Designing a minibinder against an Orbaceae phage ABA sandwich protein

A lone leucine, set in a loop among four acidic residues, marks the site on this target, a phage ABA sandwich domain-containing protein from Orbaceae. Aromatic side chains lie nearby in loops and strands.

Target sequence: MDELTPKNAEQKHMIQILLAKMQGVDVEVQRSDGGWSTSTHDVISIDLIYRIKLHELPISSEMWAMIDKKWKWAAKDYGGHVFFYTDRPFIFEEDLDWTYESGNACECALAINTDGIDWQKSLTKRPEGV

Starting binder, 79 residues: MSREEAMRIIEEIAREFLRIFAGSPPAAEEFLRRKVREYGFTIDDYYNLSLLIKILAGYNREIIEVLREILKFLRELSQ

Folding the sequences together gives this model.
Amino acid sequence: MDELTPKNAEQKHMIQILLAKMQGVDVEVQRSDGGWSTSTHDVISIDLIYRIKLHELPISSEMWAMIDKKWKWAAKDYGGHVFFYTDRPFIFEEDLDWTYESGNACECALAINTDGIDWQKSLTKRPEGV
Amino acid sequence: MSREEAMRIIEEIAREFLRIFAGSPPAAEEFLRRKVREYGFTIDDYYNLSLLIKILAGYNREIIEVLREILKFLRELSQ
């Protein structure tokens, strides 16, 4: 029996939504008014419109270009402050902040709107080439 | 307690913690446990204290470990 593959972009998208739910990645479903609600139900309806909820910090390429290239990561902490890190940080045993074993951290002075971003999921990698 | 008064107290505690820590990390931990209990810190208050300590001290593994132990202590008090 041949393996089924997605026939179009819509099918590819729905497969990504299923994988996101299986992997614990947050998903949103579109309401009739055009807004978005968190999708908490395990069942996916092919008649509904879904998207991956983005928790990555909205740091533009232009913003990244203004900071030293050594800063490779960014994350929001419990209090809503954004820090840059040279090395990949992590959250240890439900700390209120991102922890790092090596490198340095620096608080972000740029105005970044982090409303609605879950700080625990906010780890953001610097884009390649900036 | 007002927000301004809480932040003043947090600043005083952070500075004294670091002064004591320089001489004796165990004594600084005891000092911090006493202050958290004395003032009845919420998790939000403790977050502000911890952040200020980290800003003033920079990265220091021993300080981070103390702050984690105090967070555990604070959570136990809220049971």
């Amino acid at each position: 029996m041949d393996e089924l593959t997605p026939k179009n972009a819509e099918q590819k998208h729905m497969i990504q939504i299923l994988l996101a739910k299986m992997q614990g990645v947050d998903v949103e479903v579109q309401r009739s008014d055009g807004g978005w609600s968190t999708s908490t139900h395990d069942v996916i309806s092919i008649d509904l419109i879904y998207r991956i909820k983005l928790h990555e910090l909205p740091i533009s390429s232009e913003m990244w270009a203004m900071i030293d290239k050594k800063w490779k990561w960014a994350a929001k902490d419990y209090g809503g402050h954004v820090f840059f890190y040279t090395d990949r940080p992590f959250i240890f045993e439900e700390d209120l902040d991102w922890t790092y074993e090596s490198g340095n951290a620096c608080e972000c002075a740029l105005a970044i709107n982090t409303d609605g971003i879950d700080w625990q999921k906010s780890l953001t990698k610097r884009p390649e080439g900036v | 307690m007002s927000r301004e008064e809480a932040m003043r107290i947090i600043e005083e505690i952070a500075r004294e913690f670091l002064r004591i820590f320089a001489g004796s990390p165990p004594a600084a931990e005891e000092f911090l446990r006493r202050k958290v209990r004395e003032y009845g810190f919420t998790i939000d208050d403790y977050y502000n204290l911890s952040l200020l300590i980290k800003i003033l001290a920079g990265y220091n593994r021993e300080i981070i470990e103390v702050l984690r132990e105090i967070l555990k202590f604070l959570r136990e008090l809220s049971q």

Every structure and binding outcome here comes from calculation, not from experiment.

At the start, the binder's helix 3 meets target Tyr78, His81 and Phe83, while helix 4 follows the acidic loop around target Leu96. Each round alters the parent sequence, meaning the best binder so far, and substitutions carry forward only when they improve on it.

1. What does Y47H do to the design? It is expected to reduce affinity sharply. In helix 3, binder Tyr47 hydrogen-bonds to target Asp77 and His81 and lies against Asp77, Tyr78, Gly79 and Leu96. With histidine, no reliable complex is predicted, perhaps because the smaller ring cannot span those partners.

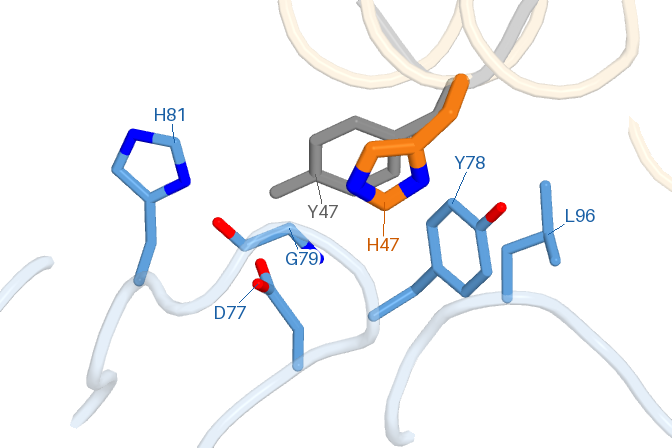
Y47H is overlaid on the parent's pose, with the old side chain gray, the new one orange, and target Asp77, Tyr78, Gly79, His81 and Leu96 blue. Throughout, dashed lines are the polar contacts of just the one model drawn; some don't hold up in repeat predictions, and the text doesn't count them.

2. How does A6R+I9V fare? It outperforms in silico and becomes the parent sequence. Neither helix 1 position holds a lasting target contact, so the effect is presumably indirect. Binder Tyr46 replaces Ile43 and Tyr47 against target Leu96, binder Lys54 gains target Phe83, and binder Arg68 loses its hydrogen bond to target Thr99.

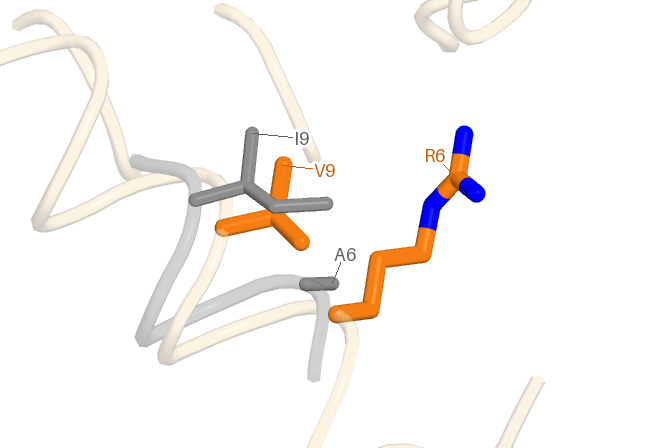
A6R+I9V is shown, with no target residue near enough to draw.

3. What follows from D44W+R68V? Predicted binding is greatly reduced. Binder Asp44 normally hydrogen-bonds to target Tyr78, while binder Arg68 rests on target Phe92 and forms a salt bridge with Asp95. The variant has no dependable placement, and either substitution could be responsible.

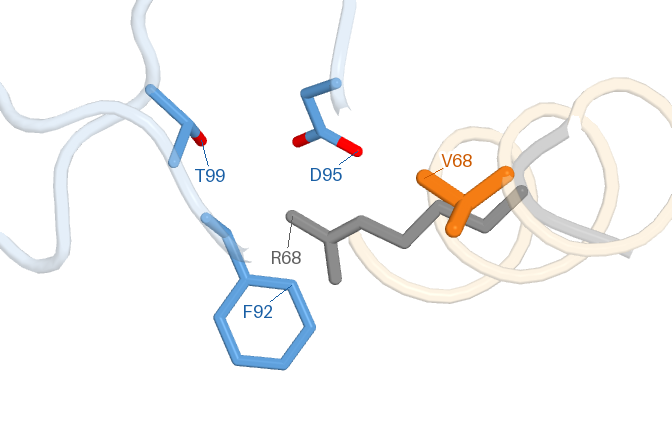
R68V is overlaid on the parent's pose beside target Phe92, Asp95 and Thr99.

4. How does Y46M+L51W compare? The pair is expected to enhance affinity and is carried forward. Binder Trp51 keeps leucine's contacts with target His81 and Phe83 and also reaches Glu107. Binder Met46 only grazes target Leu96, which binder Ile43 and Tyr47 regain. The broad indole may cover the strands better, although neither substitution is tested alone.

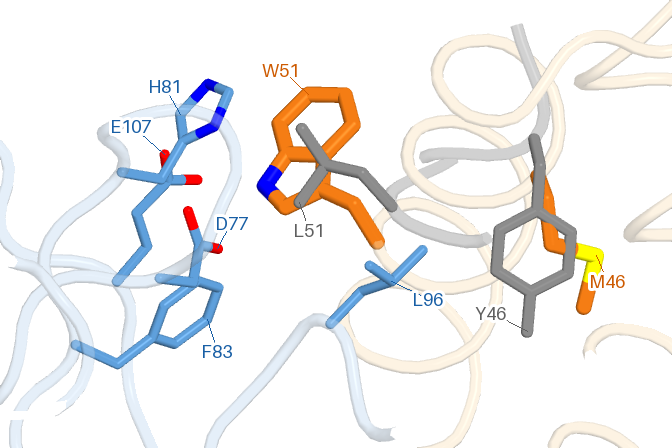
Y46M+L51W appears with target Asp77, His81, Phe83, Leu96 and Glu107.

5. What is the effect of D44N+I64T? It underperforms in silico. Binder Asn44 preserves the hydrogen bond to target Tyr78, and position 64 trades a glancing contact with target Thr99 for one with Asp95. These contacts do not explain the decline.

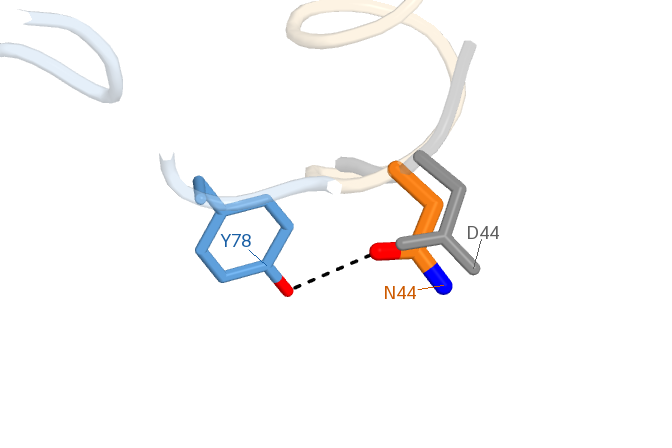
D44N is shown beside target Tyr78.

6. Does L71V change predicted binding? Yes, it is reduced. Binder Val71 still meets target Leu96, but the shorter side chain may shift how helix 4 sits. Binder Arg68 and Lys72 now lean on target Glu94, while binder Arg75, Lys54 and Ile55 lose their respective links to the target's Glu94 backbone, Tyr85 and Phe83.

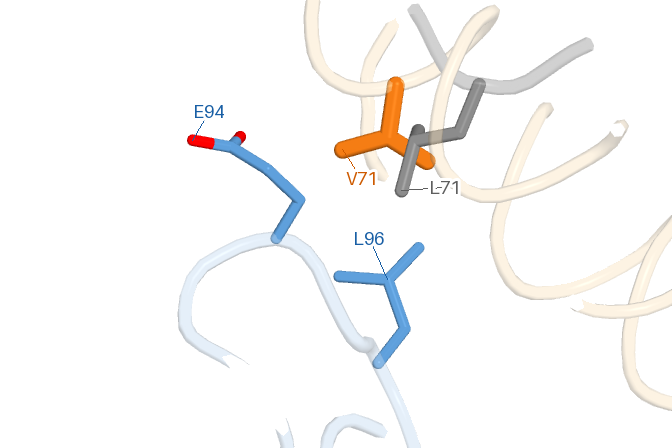
L71V appears with target Glu94 and Leu96.

7. What comes of P26E? It is predicted to be advantageous and joins the parent sequence. Neither residue at this helix 2 position steadily touches the target, so contacts offer no explanation. Glutamate may simply suit the helix better than proline.

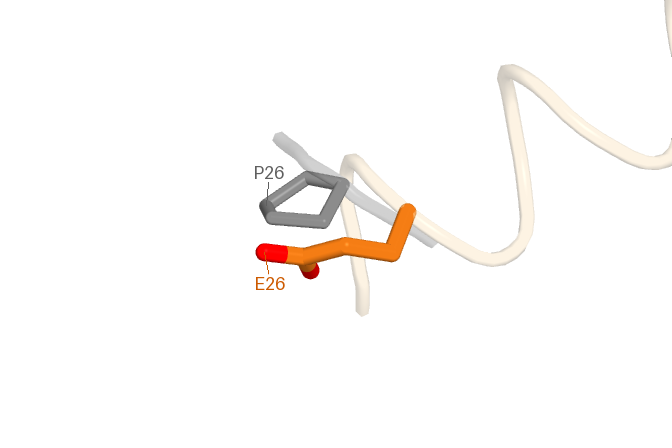
P26E is shown, with no target residue within drawing range.

8. How does the design respond to Y59P? It underperforms badly in silico. The binder's loop residue Tyr59 lies against target Tyr100 and hydrogen-bonds to its backbone. Proline retains the packing but loses the bond, suggesting that the bond matters, though proline may also distort the loop.

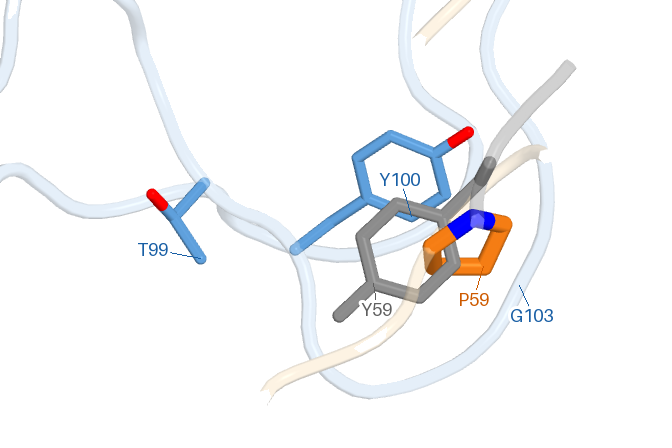
Y59P appears with target Thr99, Tyr100 and Gly103.

9. Where does K54Q+R61Q leave predicted binding? It is sharply reduced. Binder Lys54 ordinarily rests on target Phe83 and pairs with Asp97, whereas binder Arg61 only brushes target Glu101. No convincing complex emerges, plausibly because two positive charges vanish beside an acidic surface.

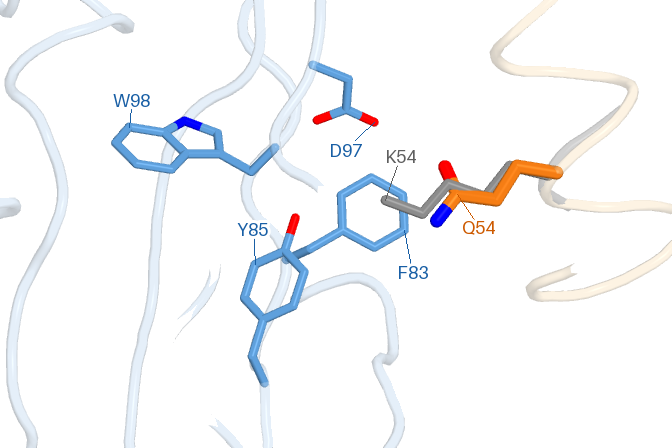
K54Q is overlaid on the parent's pose near target Phe83, Tyr85, Asp97 and Trp98.

10. What happens with Y47M+W51N? The pair is predicted to be highly damaging. It removes both binder rings that meet target His81, along with the hydroxyl available to target Asp77. The bound arrangement becomes uncertain, probably because the replacements offer too little matching surface.

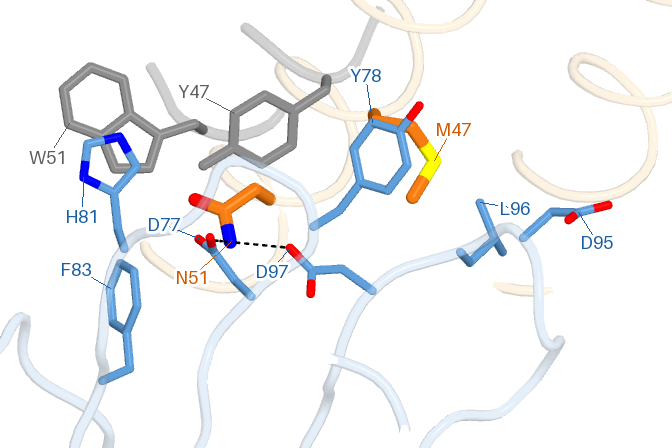
Y47M+W51N is shown among target residues including Asp77, Tyr78, His81, Phe83 and Leu96.

11. How does D44Y+L71F perform? It is expected to reduce affinity greatly. Aromatic rings replace binder Asp44, which bonds to target Tyr78, and binder Leu71, which touches target Leu96. The binder cannot be placed with confidence, and crowding at either position is a possible cause.

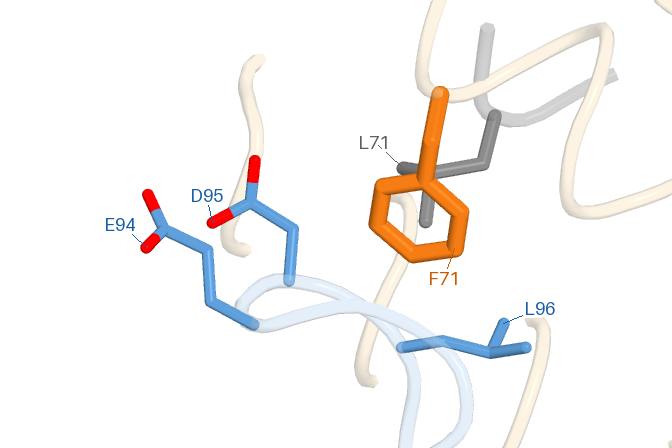
L71F appears with target Glu94, Asp95 and Leu96.

12. What does D44E+R68Y bring? Predicted binding is much reduced. Glutamate keeps the charge facing target Tyr78 but adds length, and tyrosine cannot reproduce arginine's salt bridge to target Asp95. Either could explain why no trustworthy binding mode appears.

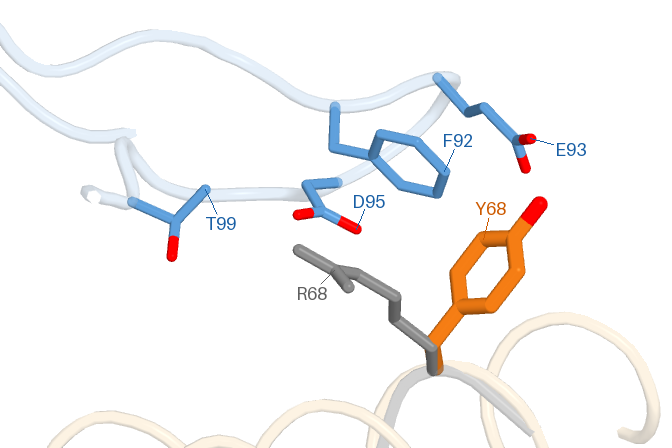
R68Y is overlaid on the parent's pose by target Phe92, Glu93, Asp95 and Thr99.

13. Does R3E make a difference? Predicted binding is essentially unchanged, and the parent sequence stays. This helix 1 position has no persistent target contact with either charge, which probably explains the tolerance.

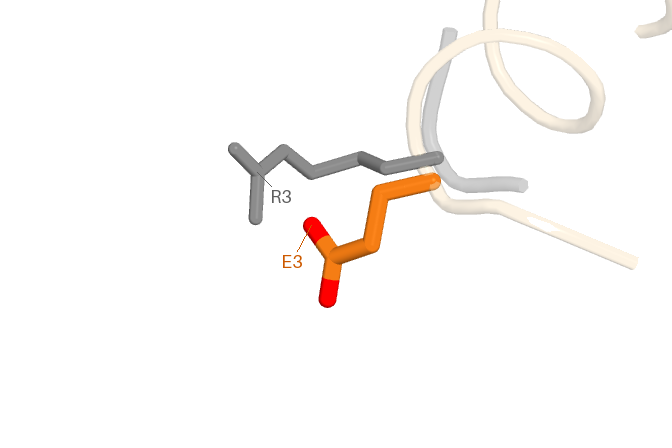
R3E is shown, with no target residue close enough to include.

14. What results from I43F+Y47N? It underperforms by a wide margin in silico. In the parent sequence, Ile43 and Tyr47 both nestle against target Tyr78 and Leu96. The variant finds no well-defined position, consistent with the other Tyr47 replacements, although the bulkier Phe43 may contribute.

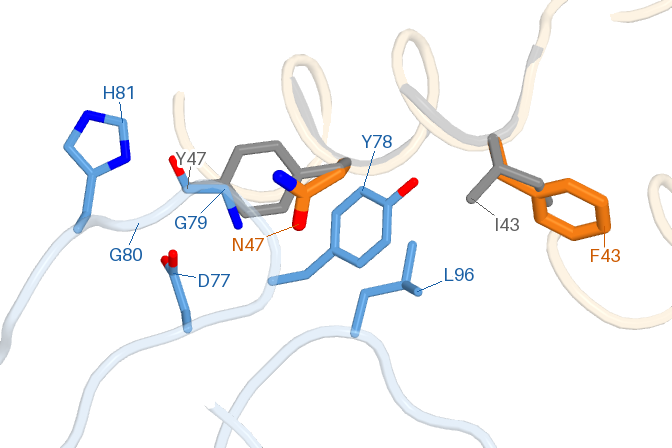
I43F+Y47N is overlaid on the parent's pose near target residues including Asp77, Tyr78, His81 and Leu96.

15. How does I55V+L71G turn out? It is predicted to be damaging. Binder Val55 only skims target Phe83, and binder Gly71 gives up target Leu96. Binder Arg68 and Arg75 also lose contacts with the acidic loop. The smaller residues probably leave hydrophobic surface uncovered.

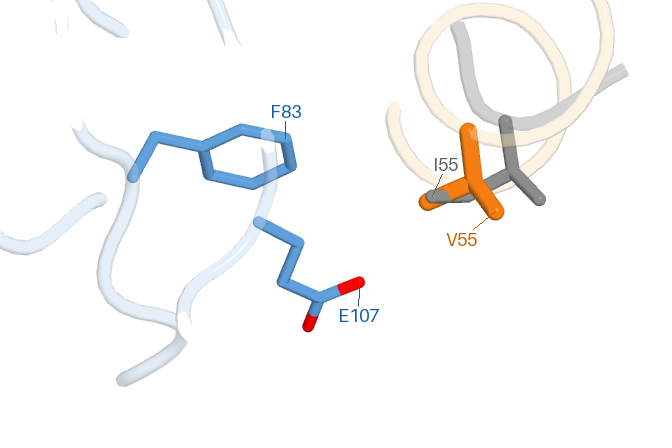
I55V appears with target Phe83 and Glu107.

16. What about I64L? It is predicted to be tolerated, with no clear gain, and is not kept. Both isomers make only marginal contact with target Thr99, so their branching seems to matter little.

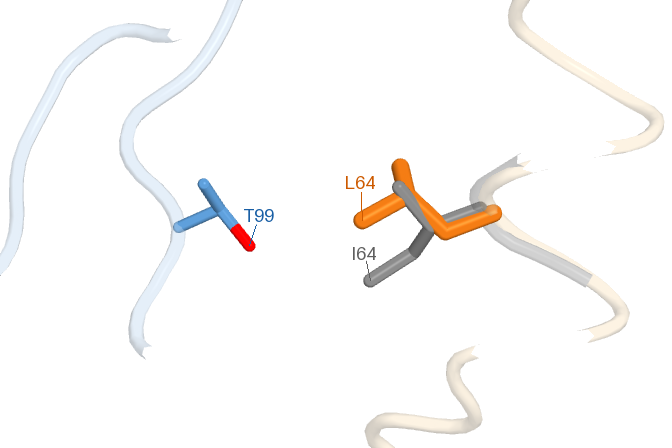
I64L is shown beside target Thr99.

17. How does R75N affect the design? It is expected to reduce affinity substantially. Binder Arg75 holds target Glu94 through a salt bridge and a backbone hydrogen bond, whereas asparagine scarcely reaches it. Binder Arg68 also loses packing against target Asp95. Length and positive charge both appear useful here.

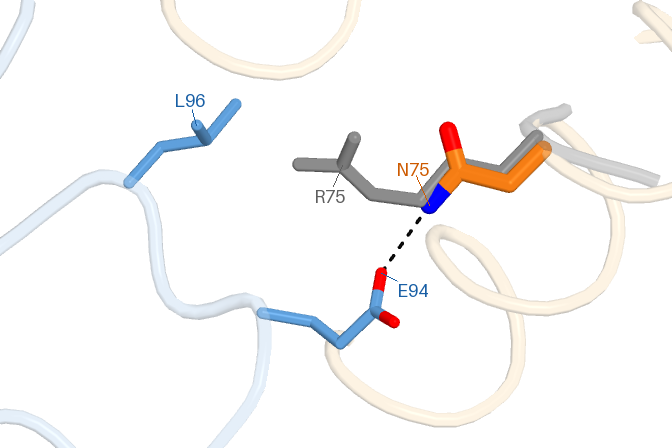
R75N appears with target Glu94 and Leu96.

18. What is the outcome of W51R+Y59F? Predicted binding is reduced. Binder Arg51 keeps target His81 and gains a salt bridge to Glu107, but loses Phe83. Binder Phe59 lies against target Tyr100 and Glu101 without the backbone hydrogen bond. The new contacts apparently do not repay the combined losses.

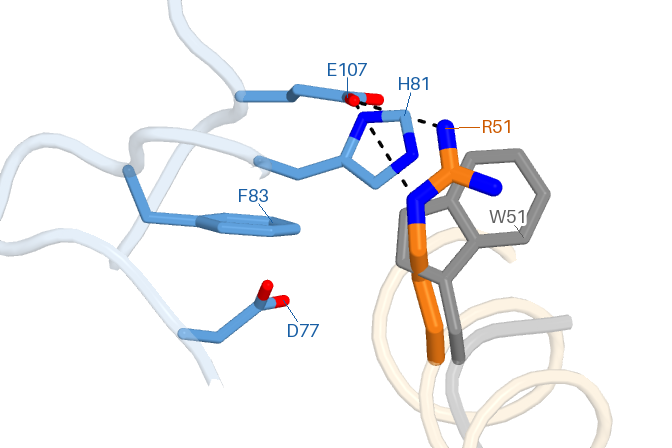
W51R is shown with target Asp77, His81, Phe83 and Glu107.

19. How does Y59I+F73Y compare with the parent sequence? It is predicted to be severely damaging. No credible complex is modelled. Binder Phe73 has no regular target contact, so losing Tyr59's hold on target Tyr100 seems the likelier cause, though an effect on the binder's fold remains possible.

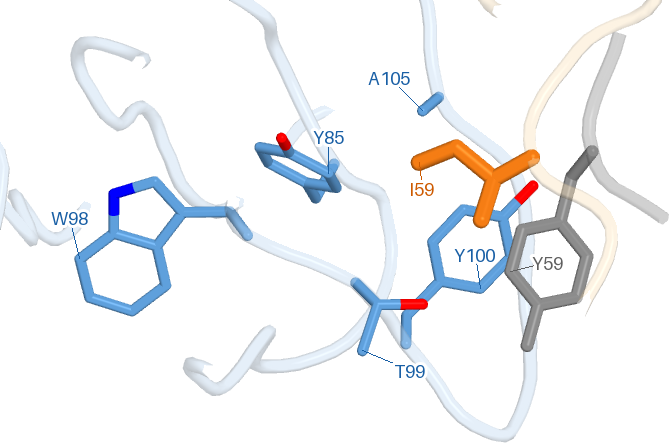
Y59I is overlaid on the parent's pose near target Tyr85, Trp98, Thr99, Tyr100 and Ala105.

The best design carries A6R+I9V+P26E+Y46M+L51W. It far outperforms the starting binder in silico, and its interface is predicted with confidence.

Final sequence: MSREERMRVIEEIAREFLRIFAGSPEAAEEFLRRKVREYGFTIDDMYNLSWLIKILAGYNREIIEVLREILKFLRELSQ

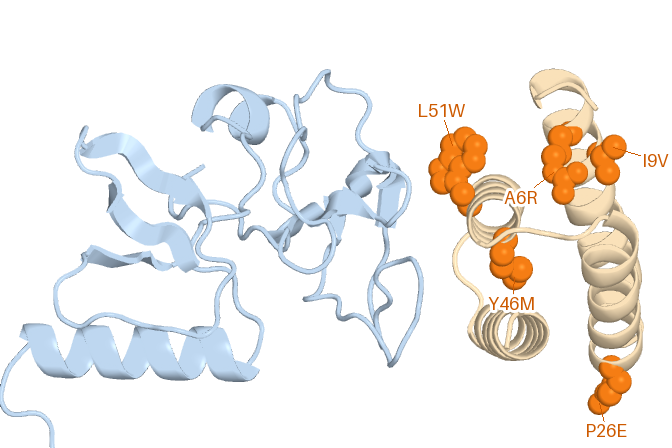
The whole final complex shows the target in pale blue, the binder in pale orange, and side chains that differ from the start as orange spheres.

The predictions favor a binder with aromatic and aliphatic packing bordered by positive charges. On helix 3, they favor Tyr47 bridging target Asp77 and His81, Trp51 over target His81 and Phe83, Ile55 against target Phe83, and Asp44 bonded to target Tyr78. Binder Ile43 and Leu71 cover target Leu96, while binder Tyr59 supplies both a ring and a hydrogen bond to target Tyr100. The binder's long, basic Lys54, Arg68 and Arg75 pair with target Asp97, Asp95 and Glu94, respectively.

Single substitutions support the roles of binder Tyr47, Tyr59, Leu71 and Arg75, while the other assignments rest on contacts and paired changes. Positions away from the interface leave room for variation and even predicted gains. Within the interface, the predictions disfavor replacing Tyr47 or Tyr59, shortening the aliphatic side chains that cover target Phe83 and Leu96, and removing the positive charges that face the acidic loop.